The target is the KH-like domain of the GTPase Der from Nitrobacter winogradskyi.

Target sequence: RRVATALLNRWFQQAVAASPPPAVSGRRLKLNYATQTKARPPSFVVFCSRADAVPESYLRYLVNSLRETFDLAGTPIRITLREKA

Starting nanobody (VHH): QLQLQESGPGLVKPSETLSLTCTVSGGSVLDLVDFWGWIRQPPGKGLEWIGHINVRGSKKYNPSLENRVTISVDTSKNQFSLKLSSVTAADTAVYYCARERPRPGGRLVILVRGQGTLVTVSS

Predicted complex (target, then binder):
Amino acid sequence: RRVATALLNRWFQQAVAASPPPAVSGRRLKLNYATQTKARPPSFVVFCSRADAVPESYLRYLVNSLRETFDLAGTPIRITLREKA
Amino acid sequence: QLQLQESGPGLVKPSETLSLTCTVSGGSVLDLVDFWGWIRQPPGKGLEWIGHINVRGSKKYNPSLENRVTISVDTSKNQFSLKLSSVTAADTAVYYCARERPRPGGRLVILVRGQGTLVTVSS
Repeated sequence: RRVATALLNRWFQQAVAASPPPAVSGRRLKLNYATQTKARPPSFVVFCSRADAVPESYLRYLVNSLRETFDLAGTPIRITLREKA
Repeated sequence: QLQLQESGPGLVKPSETLSLTCTVSGGSVLDLVDFWGWIRQPPGKGLEWIGHINVRGSKKYNPSLENRVTISVDTSKNQFSLKLSSVTAADTAVYYCARERPRPGGRLVILVRGQGTLVTVSS
């Protein structure tokens, strides 16, 4: 299932605002935006300032929230982190 | 500040349907992340989670009640509701509506809870 980009990013901004990621070395991690790259299986990319600094528990939080918001229960979901140049 | 207020009949006959509405004021049900939920407390017992819904219609119910529970959201009225069918005296409780926030780690935190309304199931 493909999620409209505007709706995806409205969810994304709200999810990050509701529970911001922890700071790394006193600096805030910046999670810029999300995009969907594939519909089957639903595959998403989150652009961020430091992909290696995003905790696994935070990525799981995003996956769970995405699944709940867009009714993707029982569907394999892939989220990949990429750094924004 | 967002506030929640339960409304509905305080007395329901056995075998009938308990129907409650939660009115949201000072805020909106249009949040994509949070859930709108119902919990209850039978006399002399602890809190029991009933279920929740988000604005897009994603819902989850307590397995012990799920056969009898329907939760819905009405975005035009800024309300969400509970229907519990085929009630018995065991369903007598104070019913609360709540705004729930998912947290990293998988827990839900109650951000706002209504004052509660007593519903008695009696002939």

All structures and changes in binding described here were computed, and none was measured.

## Round 1: V33I

The binder with V33I was predicted to be a weaker hit than the starting design. V33, in CDR1, had rested against Q14 and A15 on a target helix. Isoleucine adds only a methylene group, yet the variant could not be placed reliably, so the contacts offer no explanation.

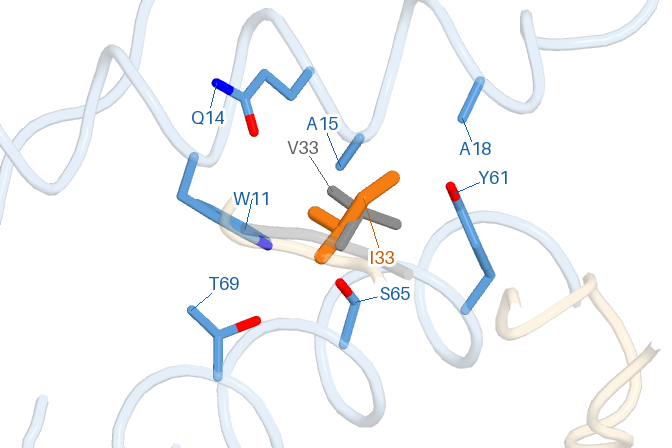
V33I, with the old side chain in gray, the new one in orange and target residues, including Q14 and A15, in blue. The close-ups each come from a single predicted structure, whose polar contacts are dashed; the text counts only contacts that most of the models share.

## Round 2: F35N

Seemingly, the F35N variant's predicted affinity was lower than the starting design's. The ring of F35 in CDR1 had lain against target E68. Asparagine hydrogen-bonded to that glutamate instead, as did binder H52. My inference is that these polar contacts, which compete with water, did not repay the lost packing.

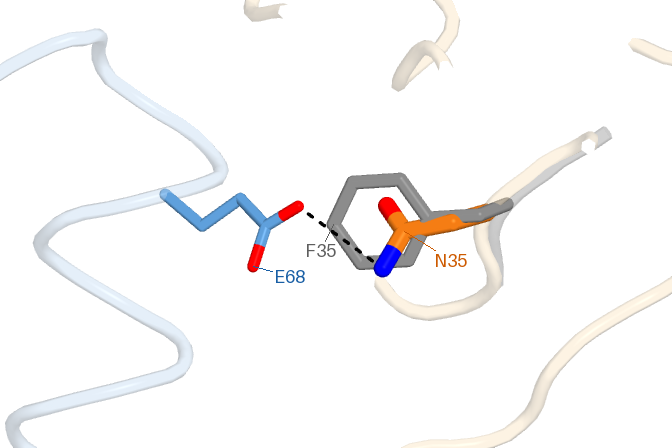
F35N beside target E68.

## Round 3: L32M+S58F+R101F

The way I see it, L32M+S58F+R101F was a large loss for predicted binding. Binder L32 had nestled among target L7, R10, W11, Q14 and T69, binder S58 had hydrogen-bonded to target E68, and binder R101 had leaned on target A18. No dependable pose emerged. Phenylalanine cannot replace serine's hydrogen bonds, but any of the substitutions could be responsible.

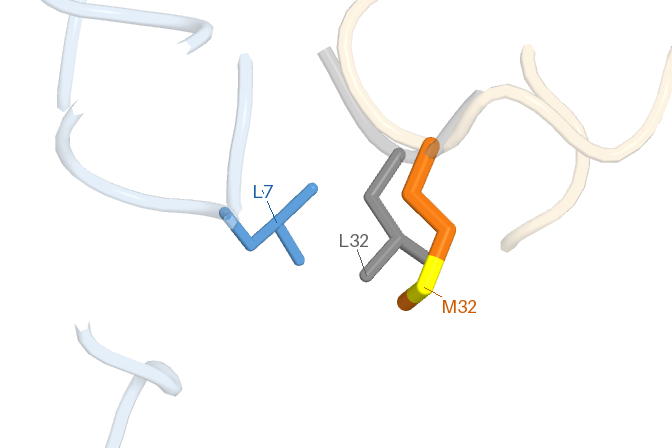
L32M near target L7, with the old binder laid onto the new pose.

## Round 4: V33M

The binder with V33M was modelled as a far weaker hit than the starting design. Its placement was uncertain, so I can only suspect that the spot against target Q14 and A15 accommodates a long, flexible side chain poorly.

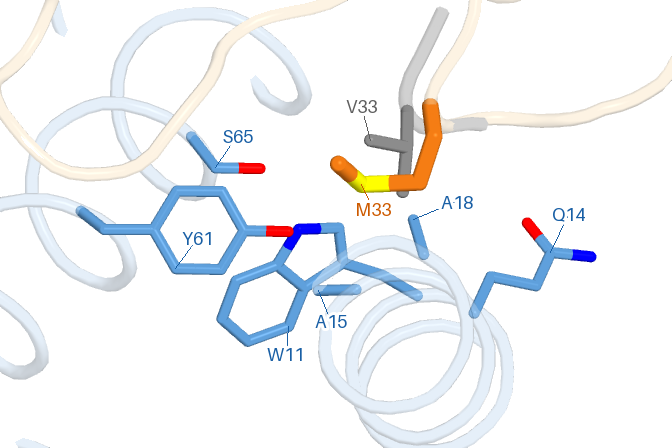
V33M among target W11, Q14, A15 and A18.

## Round 5: R56V

The R56V variant's computed affinity appeared lower than the starting design's. R56, in CDR2, had packed against target T69 and F70 and hydrogen-bonded to the T69 backbone. Valine only grazed these residues and target L7, probably being too short to fill the space. Binder L30 and N54 gained hydrogen bonds, while L32 and P104 lost part of their hold on the target.

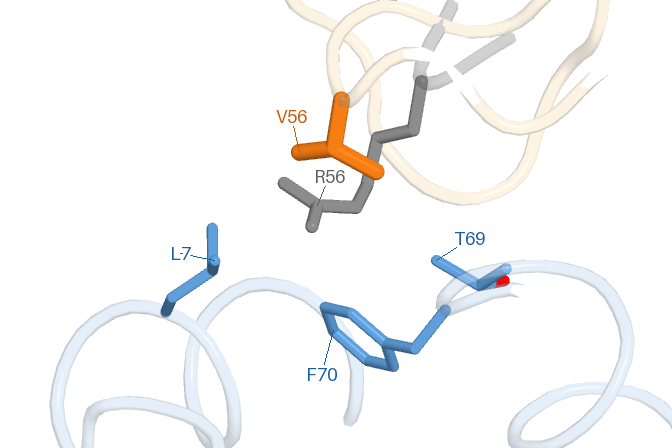
R56V with target L7, T69 and F70.

## Round 6: F35G+P102Y

As I read it, F35G+P102Y was a large loss for modelled binding. Glycine removed the ring that covered target E68, while tyrosine added bulk in CDR3, where proline had only brushed target S19 and Y61. Both could loosen the binder's backbone, though there was no trustworthy pose to check this against.

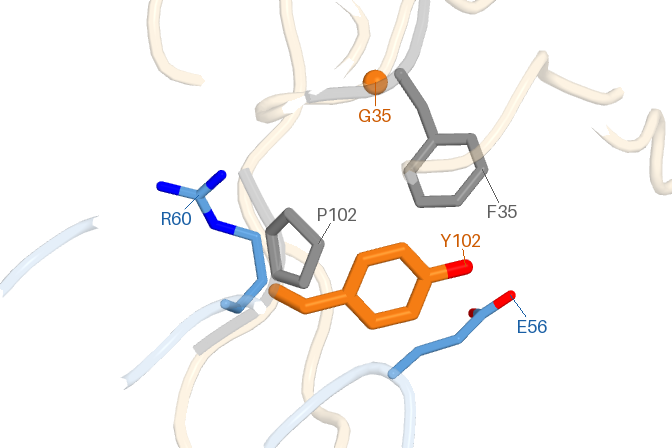
F35G+P102Y with target E56 and R60, the old binder superimposed on the new pose.

## Round 7: D31G+V33I

The binder with D31G+V33I was predicted to be a far weaker hit than the starting design, still the best design so far. Binder D31 had hardly reached target Q14, yet replacing it deepened the loss seen with V33I alone. Added flexibility in CDR1 is one possibility, but the complex was too uncertain to say.

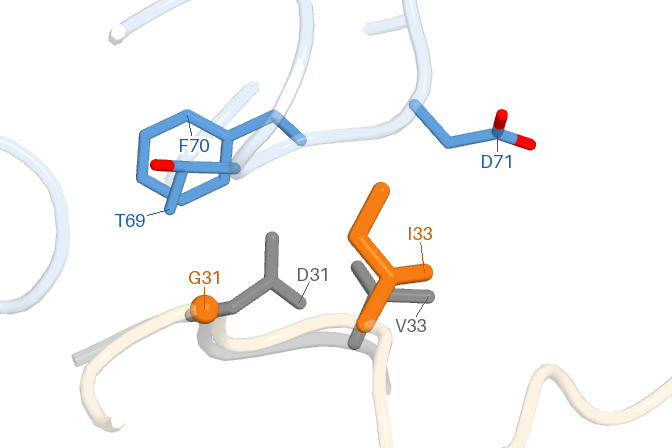
D31G+V33I with target T69, F70 and D71, the old binder laid onto the new pose.

## Round 8: P104M

Seemingly, the P104M variant's predicted affinity was far below the starting design's. P104, in CDR3, had sat against target S19, Y58 and Y61, and the variant found no convincing placement. Proline stacks well on aromatic rings and restrains a loop, so methionine may have cost both fit and rigidity.

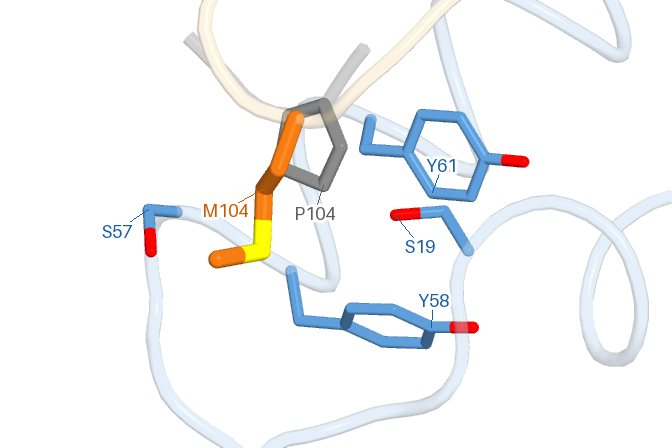
P104M with target S19, S57, Y58 and Y61.

## Round 9: R101W+P102Q

To my eye, R101W+P102Q was a large loss for predicted binding. It put a bulky indole where arginine had met target A18 and removed the neighboring proline's restraint on CDR3. Without a reliable pose, the cause stayed unclear.

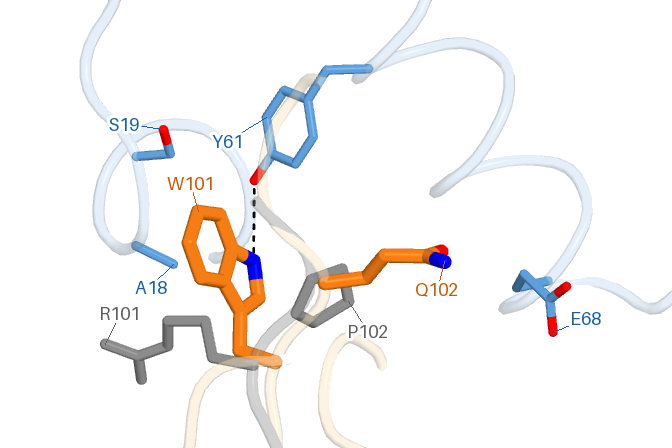
R101W+P102Q with target A18, S19, Y61 and E68.

## Round 10: D31G+V33I+R56L

The binder with D31G+V33I+R56L was a stronger predicted hit than the starting design, and all three substitutions were carried forward. L56 gave up arginine's hydrogen bond to the target T69 backbone and packed against target L7 and F70, while binder N54 now bonded to that backbone. In CDR1, G31 and I33 touched the same target residues as their predecessors, and in CDR3, P104 lost contact with target Y58.

Only R56L separated this variant from round 7, so it made the difference in this background. Leucine probably suits the hydrophobic patch, with reach that valine lacked. Whether the CDR1 substitutions helped alongside it is unknown.

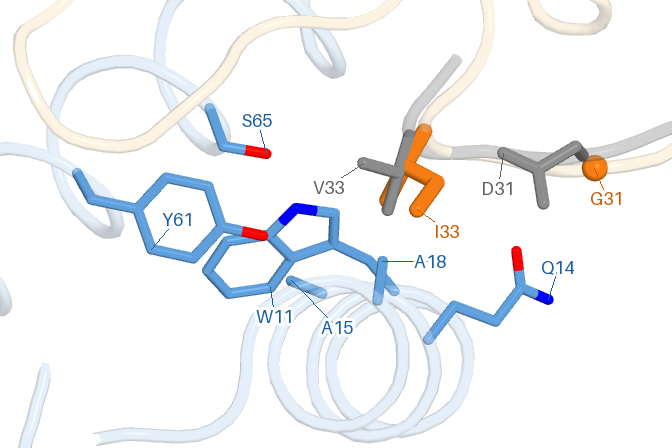
D31G+V33I with target W11, Q14, A15 and A18.

## Round 11: P102L

The P102L variant's modelled affinity appeared higher than that of the best design so far, and the substitution was kept. Proline had only skimmed target Y61, whereas leucine lay against N64 and S65 on the target helix. The longer side chain plausibly buried surface that had gone unused.

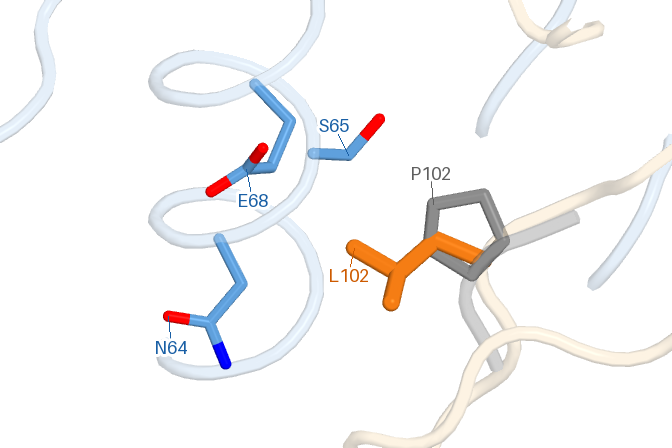
P102L with target N64, S65 and E68.

## Round 12: V55I+R101Q

The way I see it, V55I+R101Q was a slight gain for predicted binding, and both substitutions were retained. Binder position 55 had no lasting target contact before or after, and glutamine touched target A18 more lightly than arginine had. The contacts do not explain the gain.

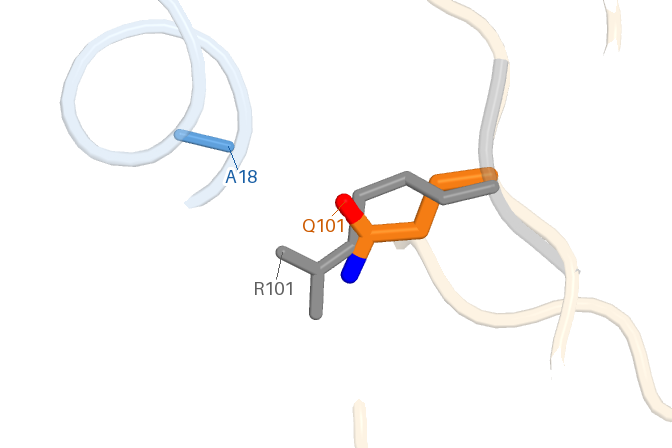
R101Q beside target A18.

## Round 13: F35Y+L56W+P104W

The binder with F35Y+L56W+P104W was computed to be a far weaker hit than the best design so far. Y35 added hydrogen bonds to the target backbone at E68 and T69, and W104 spread over target P22, S57, Y58 and Y61. However, W56 lost leucine's contact with target F70, and binder L102 came away from target E68, where it had been resting. The larger rings may have disturbed the fit despite their new contacts, though none can be blamed individually.

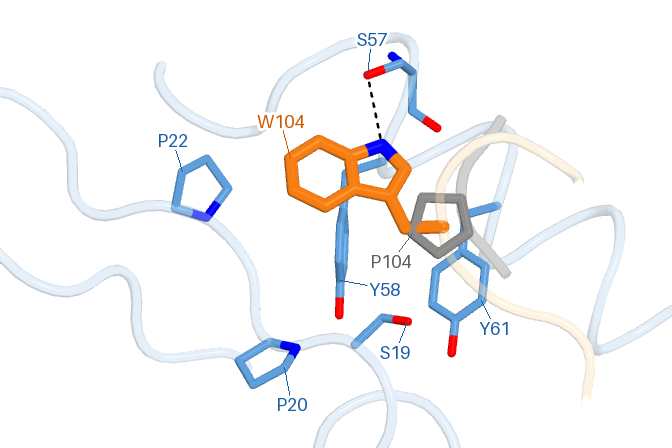
P104W with target S19, P22, S57, Y58 and Y61.

## Round 14: R103Q+L111D

Seemingly, the R103Q+L111D variant's predicted affinity was lower than that of the best design so far. R103, in CDR3, had hydrogen-bonded to target S19 and the A18 backbone. Glutamine merely grazed target Y61, and binder P104 also slipped off target S19. Those losses are a plausible cause, but the new charge at binder position 111, although without steady target contact, could have affected the loop too.

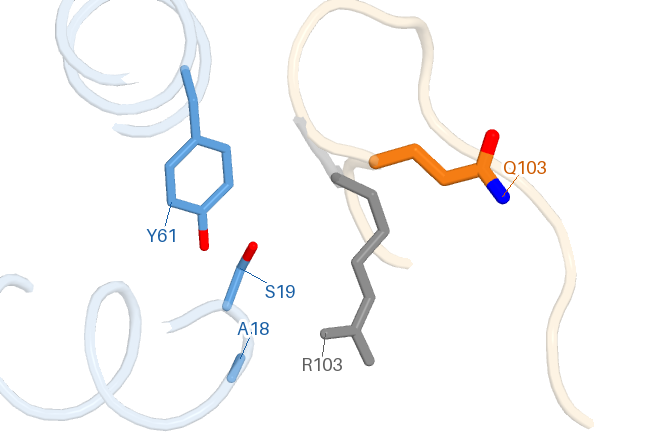
R103Q with target A18, S19 and Y61.

## Round 15: I33N+K60Y

As I read it, I33N+K60Y was a large loss for computed binding. Binder I33 had offered a nonpolar surface to target Q14 and A15, and K60 in CDR2 had formed a salt bridge with target E68. The variant had no credible pose. Making the first position polar and removing the charge from the second could each have contributed.

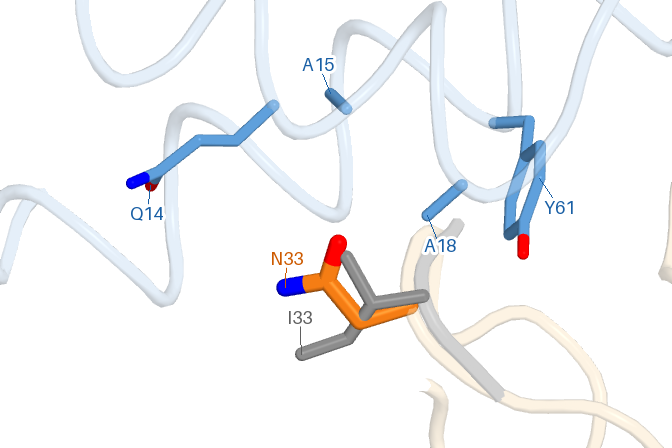
I33N with target Q14, A15, A18 and Y61, the old binder superimposed on the new pose.

## Round 16: L56S+Q101R+R103H

The binder with L56S+Q101R+R103H was a far weaker predicted hit than the best design so far. Serine kept contact with target F70 but lost L7, and it took over the bond to the target T69 backbone from binder N54. Histidine lost arginine's hydrogen bonds to target A18 and S19, while the restored R101 scarcely reached target A18. Echoing rounds 5 and 14, this suggests that reach matters at binder positions 56 and 103, although their effects were not separated.

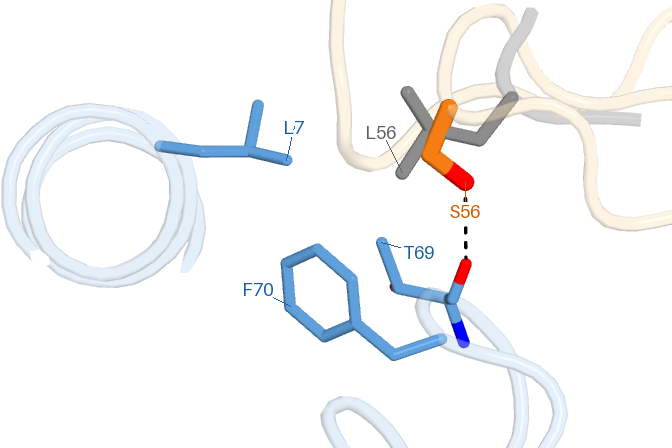
L56S with target L7, T69 and F70.

## Round 17: L32H+F35Y+R103I

The L32H+F35Y+R103I variant's expected affinity appeared far lower than that of the best design so far. Polar histidine replaced the leucine lodged against target L7, R10 and W11, tyrosine added a hydroxyl near target E68, and isoleucine's side chain could not hydrogen-bond to target A18 or S19. No reliable pose was obtained, and the blame cannot be divided.

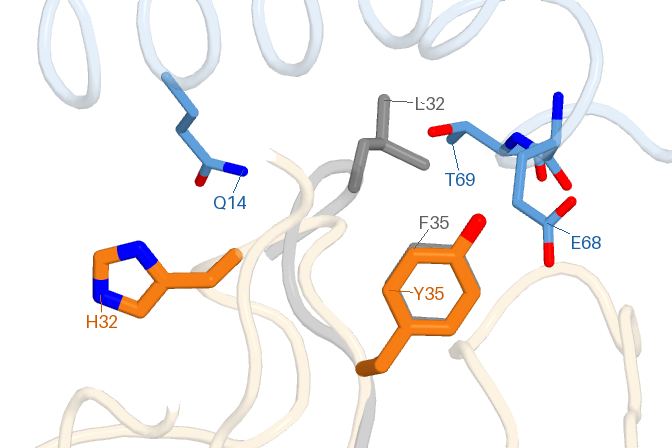
L32H+F35Y with target Q14, E68 and T69, the old binder laid onto the new pose.

## What the predictions favor

The best design overall came from round 12. It carried D31G+V33I+V55I+R56L+R101Q+P102L and was predicted to bind far better than the start.

Final sequence: QLQLQESGPGLVKPSETLSLTCTVSGGSVLGLIDFWGWIRQPPGKGLEWIGHINILGSKKYNPSLENRVTISVDTSKNQFSLKLSSVTAADTAVYYCAREQLRPGGRLVILVRGQGTLVTVSS

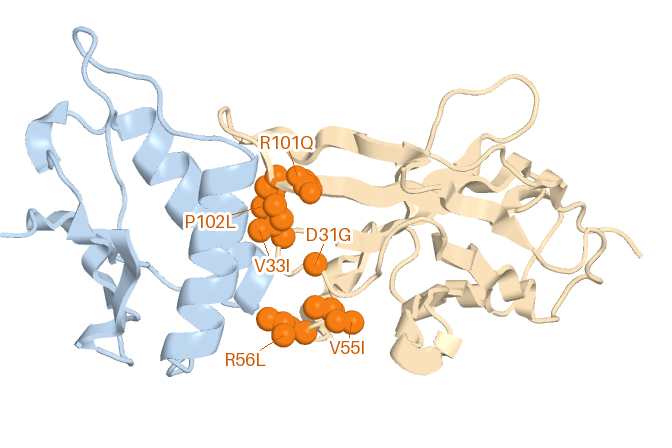
The whole final complex, with the target in pale blue, the binder in pale orange and the side chains that differ from the start as orange spheres.

The predictions favor medium-sized hydrophobic side chains against this target's helices. The clearest cases are binder L56 on target L7 and F70, and binder L102 along the target helix from N64 to E68. They also favor keeping binder F35 over target E68 and binder P104 against target S19 and Y61. Binder L32, against target L7, R10 and W11, looks worth preserving, though it was only changed alongside other residues. At binder position 33, valine or isoleucine fitted target Q14 and A15, with isoleucine faring well only in designs containing L56.

Around that packing, the favored design places polar side chains at specific partners: binder N54 and S58 at the target backbone of T69 and E68, binder K60 at the charge of target E68, and binder R103 at target A18 and S19. The predictions argue against methionine at binder position 33 or 104, a short side chain at 56 and loss of the ring at 35. They also disfavor combinations that replace R103 or introduce several bulky aromatics, even when new contacts appear.